Interviewer: The target is a DinB-like domain-containing protein from an Actinomycetes bacterium.

Target sequence: MTTPPAVLLAELIMSIDRMIRTAESATPIPGEWAPQVVLGHISQVDEQVWIPRIEQMCQAQTDGQSPPEFTWWEPDATKTQAKFQAQPLQDVAAIAMATRTTLVTAIKDLSAEQWNATAKHETFGKIDVSALIIQILTHDEDHRASLV

Starting minibinder: PRRRRRSRDADAEFEELRRELISTLEQVLDDARRDPDGDPELISELESAIDQIENASSSAEMRIAFRAAILALVLAMLRAQFEEFAREHLLPN

In silico complex, binder last:
């Protein structure tokens, strides 16, 4: 038996909450992104990577097309830093939670058939919606751990 | 003229935060209203939070209202999980 969808969706919210709590107590590390830049990055990835990937997987299934193929995505680190560096941590945290809530609501709206949508990742092979959620949670935790 | 203004940048960022938080909660509210097993408490909390954010005069007021709405959402999502557990393990017969 797999983890129920409601639990996975709650985990996506709690993951951002853990990141925010960690960021609030983090000591800036020279040469590394400031905590608010890390949170802003997570928000950008939700908006620019995760939401579009879910949409592409579901659309390909609906249209009867081959699953989309995904490659490794990299941020523009300089632009990310410039956007969030000067913003208050708590405001960026609210933005990150808002974006994550949008992601969660989009996944919550998927039909049972859309939950079975798949993609092929150049590194991870065949993935479905649940596997994508695990990637999101793993990416969150990697960044949260970097703040400690 | 394309002159940059510090107070206009701060006001623009404040209003952008307001728009972003309201847009997020409106999406959640629309989803909650479409649910045939709707949760009237969640709907009420979302409506209240949107109203508070619309009328907020500070980022702190917006964040407090938003946090309350997110808590309500998380509790609603987890309630079905607890009810399923109860049906499987605690309910008789």
């Amino acid at each position: 038996m797999t983890t129920p969808p409601a639990v996975l969706l709650a985990e996506l919210i709690m993951s951002i909450d853990r990141m925010i709590r960690t960021a609030e107590s983090a000591t800036p590390i020279p040469g590394e992104w400031a905590p608010q830049v890390v949170l802003g990055h997570i928000s950008q990835v939700d908006e620019q990577v995760w939401i579009p990937r879910i949409e592409q997987m579901c659309q390909a299934q609906t249209d009867g097309q081959s699953p989309p193929e995904f490659t490794w995505w990299e941020p523009d680190a300089t632009k990310t830093q410039a956007k969030f560096q000067a913003q208050p941590l708590q405001d960026v945290a609210a933005i990150a939670m808002a974006t994550r809530t949008t992601l969660v609501t989009a996944i919550k709206d998927l039909s049972a058939e859309q939950w079975n949508a798949t993609a092929k990742h150049e590194t991870f092979g065949k993935i479905d919606v649940s596997a994508l959620i695990i990637q999101i949670l793993t990416h969150d935790e990697d960044h949260r751990a970097s703040l400690v | 003229p394309r002159r940059r203004r510090r107070s206009r940048d701060a006001d623009a960022e404040f209003e952008e935060l307001r728009r972003e938080l309201i847009s997020t909660l409106e999406q959640v509210l629309d989803d909650a209203r479409r649910d045939p097993d709707g949760d009237p408490e969640l709907i009420s909390e979302l409506e209240s939070a949107i109203d508070q954010i619309e009328n907020a005069s500070s980022s702190a007021e917006m964040r407090i209202a938003f946090r309350a709405a997110i808590l309500a959402l998380v509790l609603a999502m987890l309630r079905a999980q607890f009810e399923e557990f109860a049906r499987e393990h605690l309910l008789p017969n």

Designer: All structures and outcomes here are computed, with no experimental measurement behind them.

Interviewer: Take binder substitutions L17Q, L21F and I70V. In helix 1, L17 grazes target D91, A94 and I95, and L21 rests on A94. In helix 3, I70 meets target M97 and T101.

Designer: Predicted binding is far weaker, with no reliable placement of the binder. That leaves no contacts to tell the three effects apart.

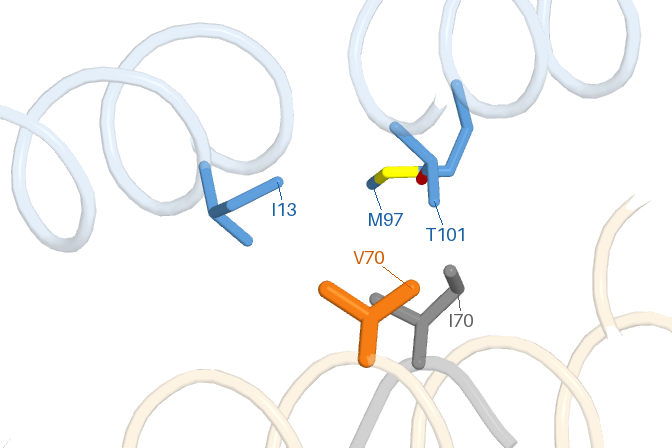
I70V near target I13, M97 and T101, with the old side chain gray, the new one orange and target residues blue. In every panel, a dashed line is a polar contact in that particular model; the description keeps to bonds found in a majority of the models.

Interviewer: What about D31S with F66L? Binder D31 touches target T105 and pairs with K108, close to the like-charged D109. F66 covers target M97 and A98.

Designer: This variant comes out behind in the prediction. S31 only brushes K108, L66 keeps M97 alone, and binder R34 loses its salt bridge to target D109. Those losses may outweigh small gains elsewhere.

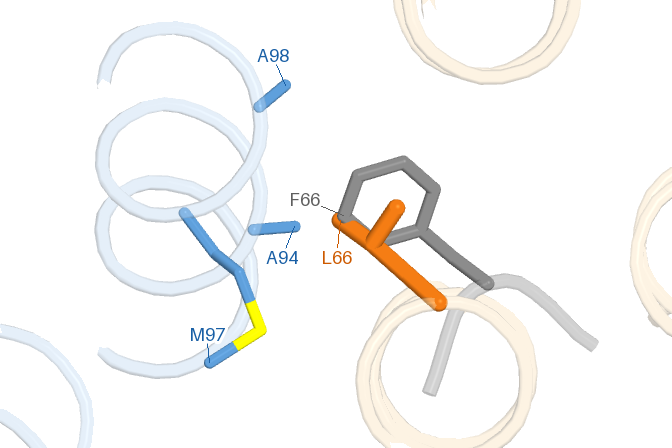
F66L beside target A94, M97 and A98.

Interviewer: And A60K with L73F, both in helix 3? A60 has no lasting target contact, and L73 just reaches target T101.

Designer: Predicted binding is stronger, so this becomes the incumbent, the design to beat. F73 lies against target T101, V104 and K108, while K60 stays unengaged. The larger ring probably fills spare room, though it is not tested alone.

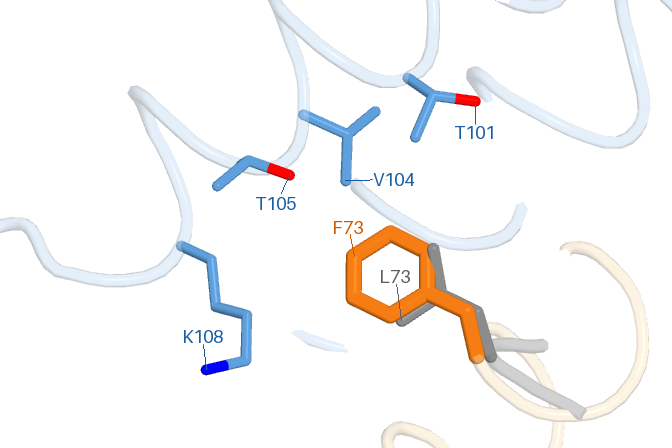
L73F among target T101, V104, T105 and K108.

Interviewer: How do E20D and S59R fare? Binder E20 skims target I95, and S59 skims target D91.

Designer: The prediction is about level, and the incumbent stays. D20 settles against I95 and R59 forms a salt bridge with D91, but binder R63 loses its own bridge there. One arginine seems simply to replace another.

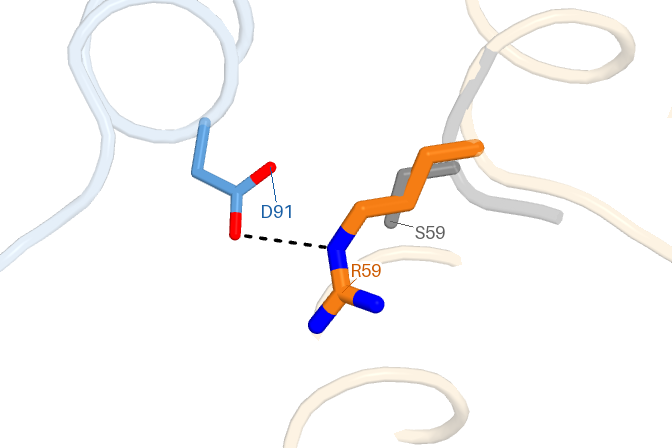
S59R next to target D91.

Interviewer: Consider Q27N, R63Y and F66L. Binder Q27 grazes target T102 and T105. R63 touches target Q90 and A94 and pairs with D91, while F66 covers M97 and A98.

Designer: It comes out ahead in the prediction, and all three are kept. Y63 spreads over target I20, A93 and A94, L66 meets A94 and M97, and N27 has no stable contact. Binder S59 now hydrogen-bonds to D91. A ring plausibly suits that nonpolar patch better than arginine. F66L also appeared in a losing variant, so its company seems to matter.

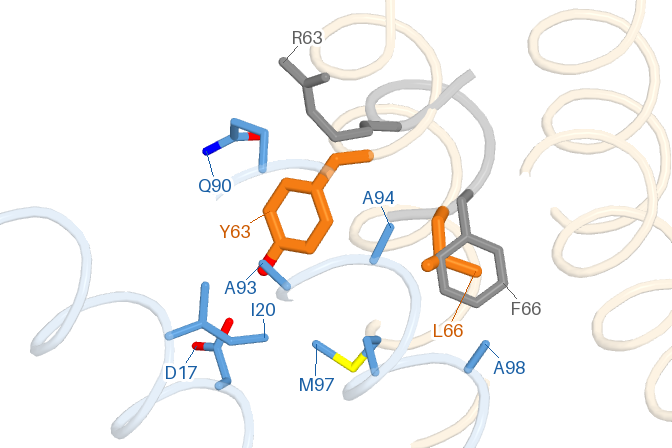
R63Y and F66L near target I20, A93, A94 and M97.

Interviewer: Suppose we add L66T and L78F. Binder L66 sits on target A94 and M97, and L78 on target V7 and A10.

Designer: Predicted binding is much weaker. T66 retains only M97, while F78 adds target A6. Binder T24 and Q81 let go of target T101 and P4, respectively. Threonine may cover too little, or the ring may disturb the fit.

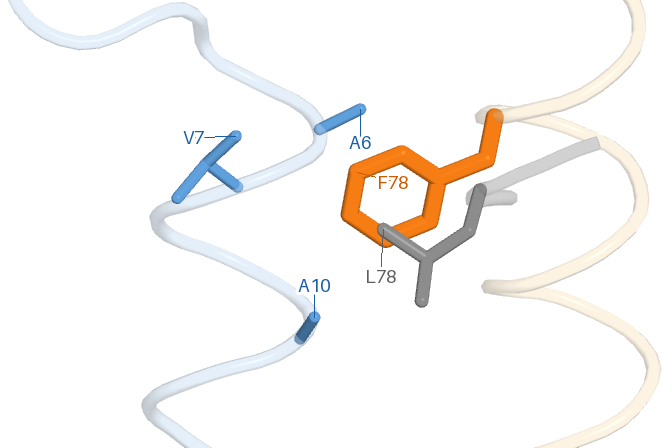
L78F against target A6, V7 and A10.

Interviewer: What happens with L66M, I70Y and F73H? Binder L66 contacts target A94 and M97, I70 contacts I13, M97 and T101, and F73 contacts T101, V104 and K108.

Designer: The variant falls far behind in the prediction. M66 meets target M97 and A98. Y70 reaches I16 and hydrogen-bonds to the backbone of I13, but leaves T101, and H73 trades its partners for I13. Binder Y63 also loses target I20 and A94. Helix 3 seems to shift away from useful packing.

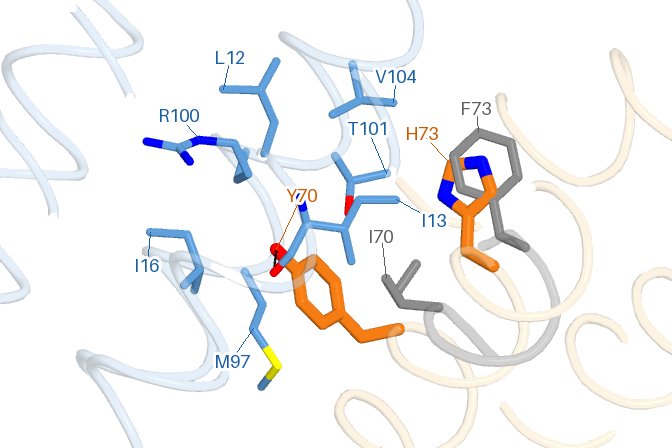
I70Y and F73H around target I13, I16, M97, T101 and V104.

Interviewer: Then L21N, D31N and L66A? Binder L21 and L66 both rest on target A94, L66 also on M97, and D31 pairs with target K108.

Designer: Predicted binding is far weaker, and no dependable complex emerges. Removing both leucines plausibly strips the hydrophobic cover from A94, though the lost charge could contribute.

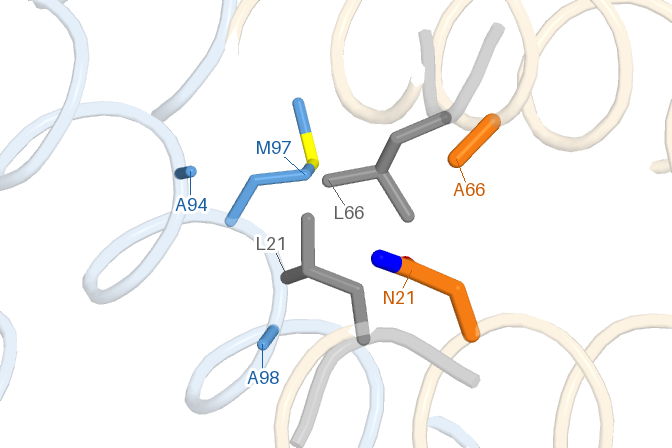
L66A and L21N near target A94, M97 and A98.

Interviewer: How about L66I with L71A? Binder L66 lies on target A94 and M97, and L71 lightly touches target M14.

Designer: This lands well behind in the prediction, without a trustworthy binding position. Isoleucine branches nearer the backbone and may fit poorly, or alanine may remove needed support. The pair cannot be separated.

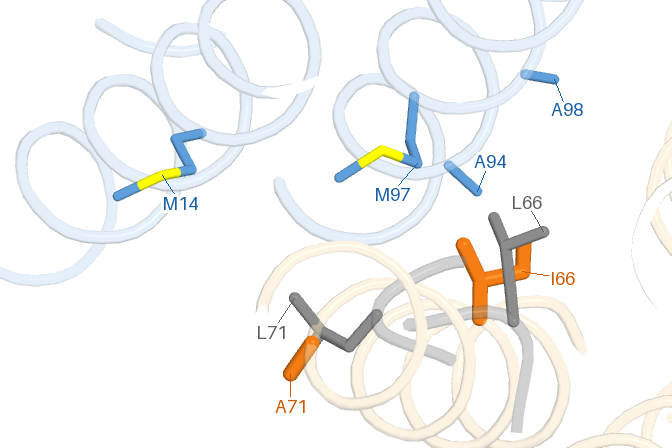
L66I and L71A near target M14, A94, M97 and A98.

Interviewer: What of R3E and I70T? Binder R3 is in a loop with no regular target contact, and I70 sits among target I13, M97 and T101.

Designer: Predicted binding is essentially unchanged, so neither is adopted. E3 remains free. T70 keeps I13 and M97 and hydrogen-bonds to T101, which may offset its smaller nonpolar surface.

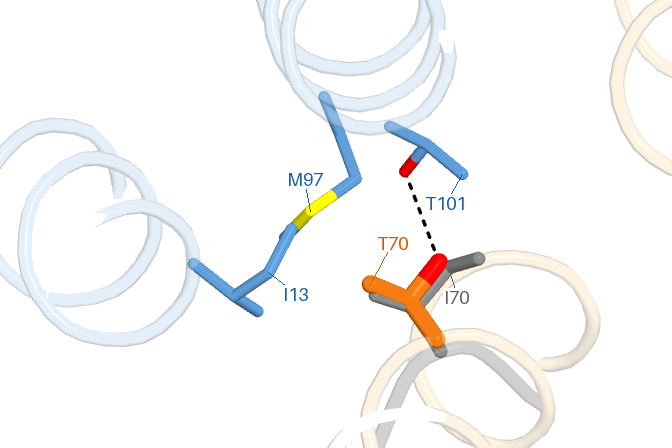
I70T among target I13, M97 and T101.

Interviewer: Take D31H, Y63W and L78A. Binder D31 pairs with target K108, Y63 covers I20, A93 and A94, and L78 covers V7 and A10.

Designer: The prediction puts it far behind. H31 touches target T105 and hydrogen-bonds to D109, and W63 adds M97. But A78 loses its grip, as do binder L17 on A94 and I95 and binder Q81 on P4. Lost packing at separate parts of the interface is a likely cost.

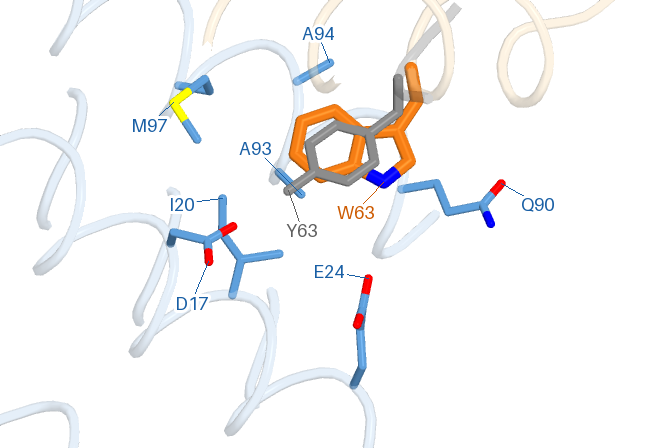
Y63W near target I20, A93, A94 and M97.

Interviewer: And S59H, K60S and I70T? Binder S59 hydrogen-bonds to target D91, K60 grazes Q90, and I70 meets I13, M97 and T101.

Designer: Predicted binding is much weaker, and the binder's placement is uncertain. Since I70T was tolerated before, suspicion falls on the other two or on the combination. Histidine may break the bond to D91.

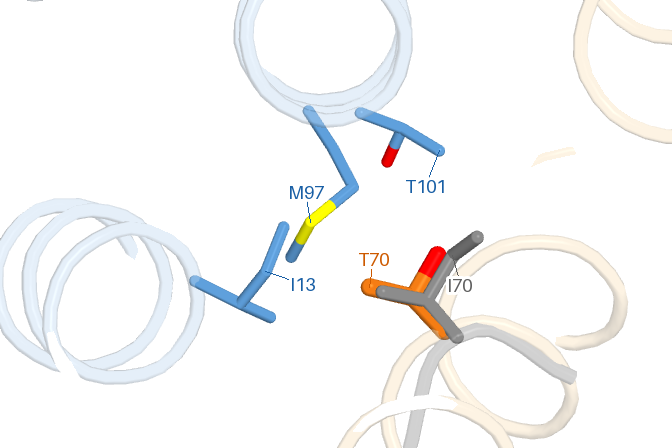
I70T beside target I13, M97 and T101.

Interviewer: What do E20L, D31S and L71M do? Binder E20 skims target I95 and T99, D31 pairs with K108 near D109, and L71 grazes M14.

Designer: Predicted binding is stronger, making this the incumbent. L20 rests on target I95 and A98, and M71 on target M14 and D17. S31 gives up the salt bridge but hydrogen-bonds to D109, replacing a likely repulsion. Any of these could help, and D31S was also part of a loss, so it earns no credit alone.

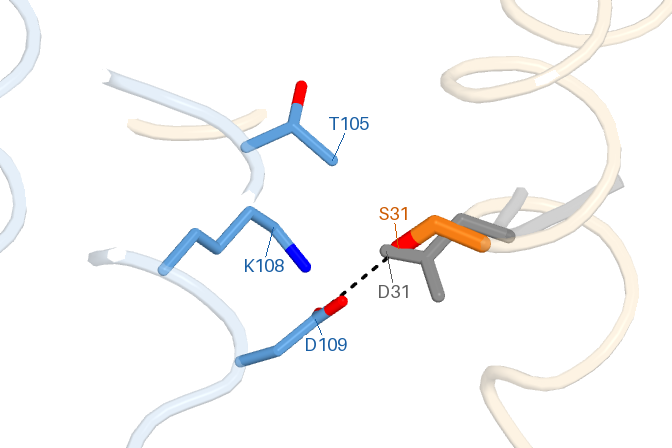
D31S near target T105, K108 and D109.

Interviewer: Consider R67H, M77I and Q81D. Binder R67 pairs with target D17, near the like-charged R21. M77 touches target L9 and K108, and Q81 touches P4 and A6.

Designer: It roughly ties in the prediction and is not kept. H67 hydrogen-bonds to D17, I77 adds A6, and D81 keeps only A6. Binder L78 also loses target V7, so gains and losses appear to cancel.

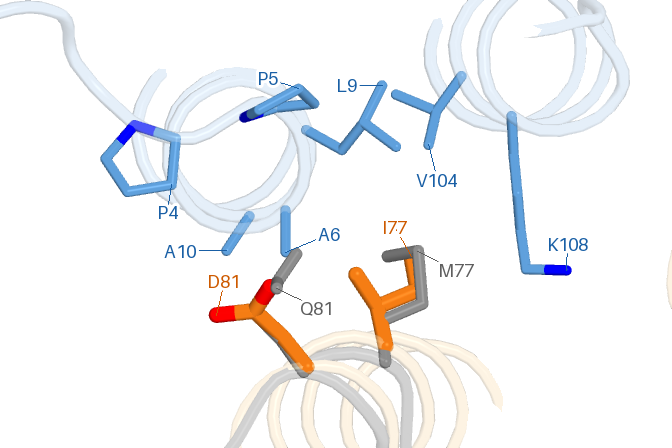
M77I and Q81D near target P4, A6, L9 and K108.

Interviewer: And M77I with Q81E, where binder M77 meets target L9 and K108, and Q81 meets P4 and A6?

Designer: Predicted binding stays about the same, as does the incumbent. Again I77 gains A6 while the acid at 81 loses P4, apparently an even exchange.

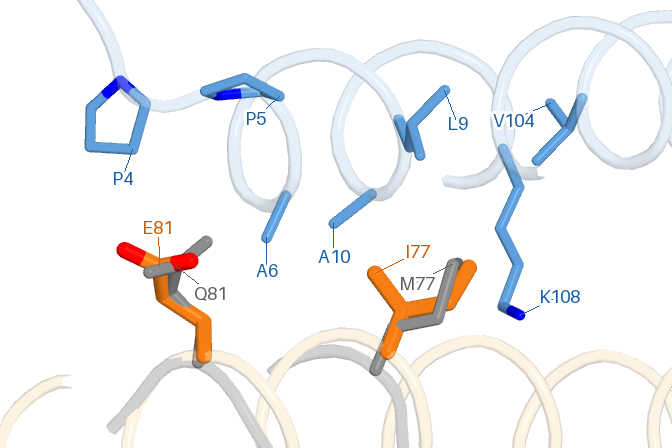
M77I and Q81E near target P4, A6, L9 and K108.

Interviewer: Which design is best overall?

Designer: The one carrying E20L, Q27N, D31S, A60K, R63Y, F66L, L71M and L73F. Its predicted binding is far stronger than the starting design's, with a confidently modelled interface.

Final sequence: PRRRRRSRDADAEFEELRRLLISTLENVLDSARRDPDGDPELISELESAIDQIENASSSKEMYIALRAAIMAFVLAMLRAQFEEFAREHLLPN

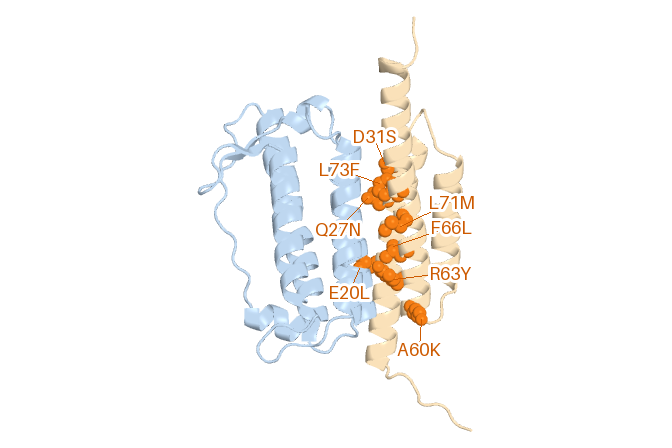
The final complex, with the target pale blue, the binder pale orange and side chains that differ from the start as orange spheres.

Interviewer: So what does this target want from a binder?

Designer: The predictions favor broad nonpolar cover from helices 1 and 3. Binder L17, L20, L21 and T24 line the target helix from D91 to T101. Rings at binder 63 and 73 cover the patches around target I20 and V104. Binder L66 and I70 hold target M97, and M71, V74, M77 and L78 follow the target helix from V7 to D17.

At the edges, they favor polar partners for the target's aspartates: binder S31 and R34 for D109, S59 for D91, and R67 for D17. Threonine at binder 70, isoleucine at 77 and an acid at 81 appear tolerated.

They disfavor variants that replace binder L21 or L78, change L66 to threonine, methionine, alanine or isoleucine, or combine tyrosine at 70 with histidine at 73. Each of those came with other substitutions, so they are cautions rather than proven individual causes.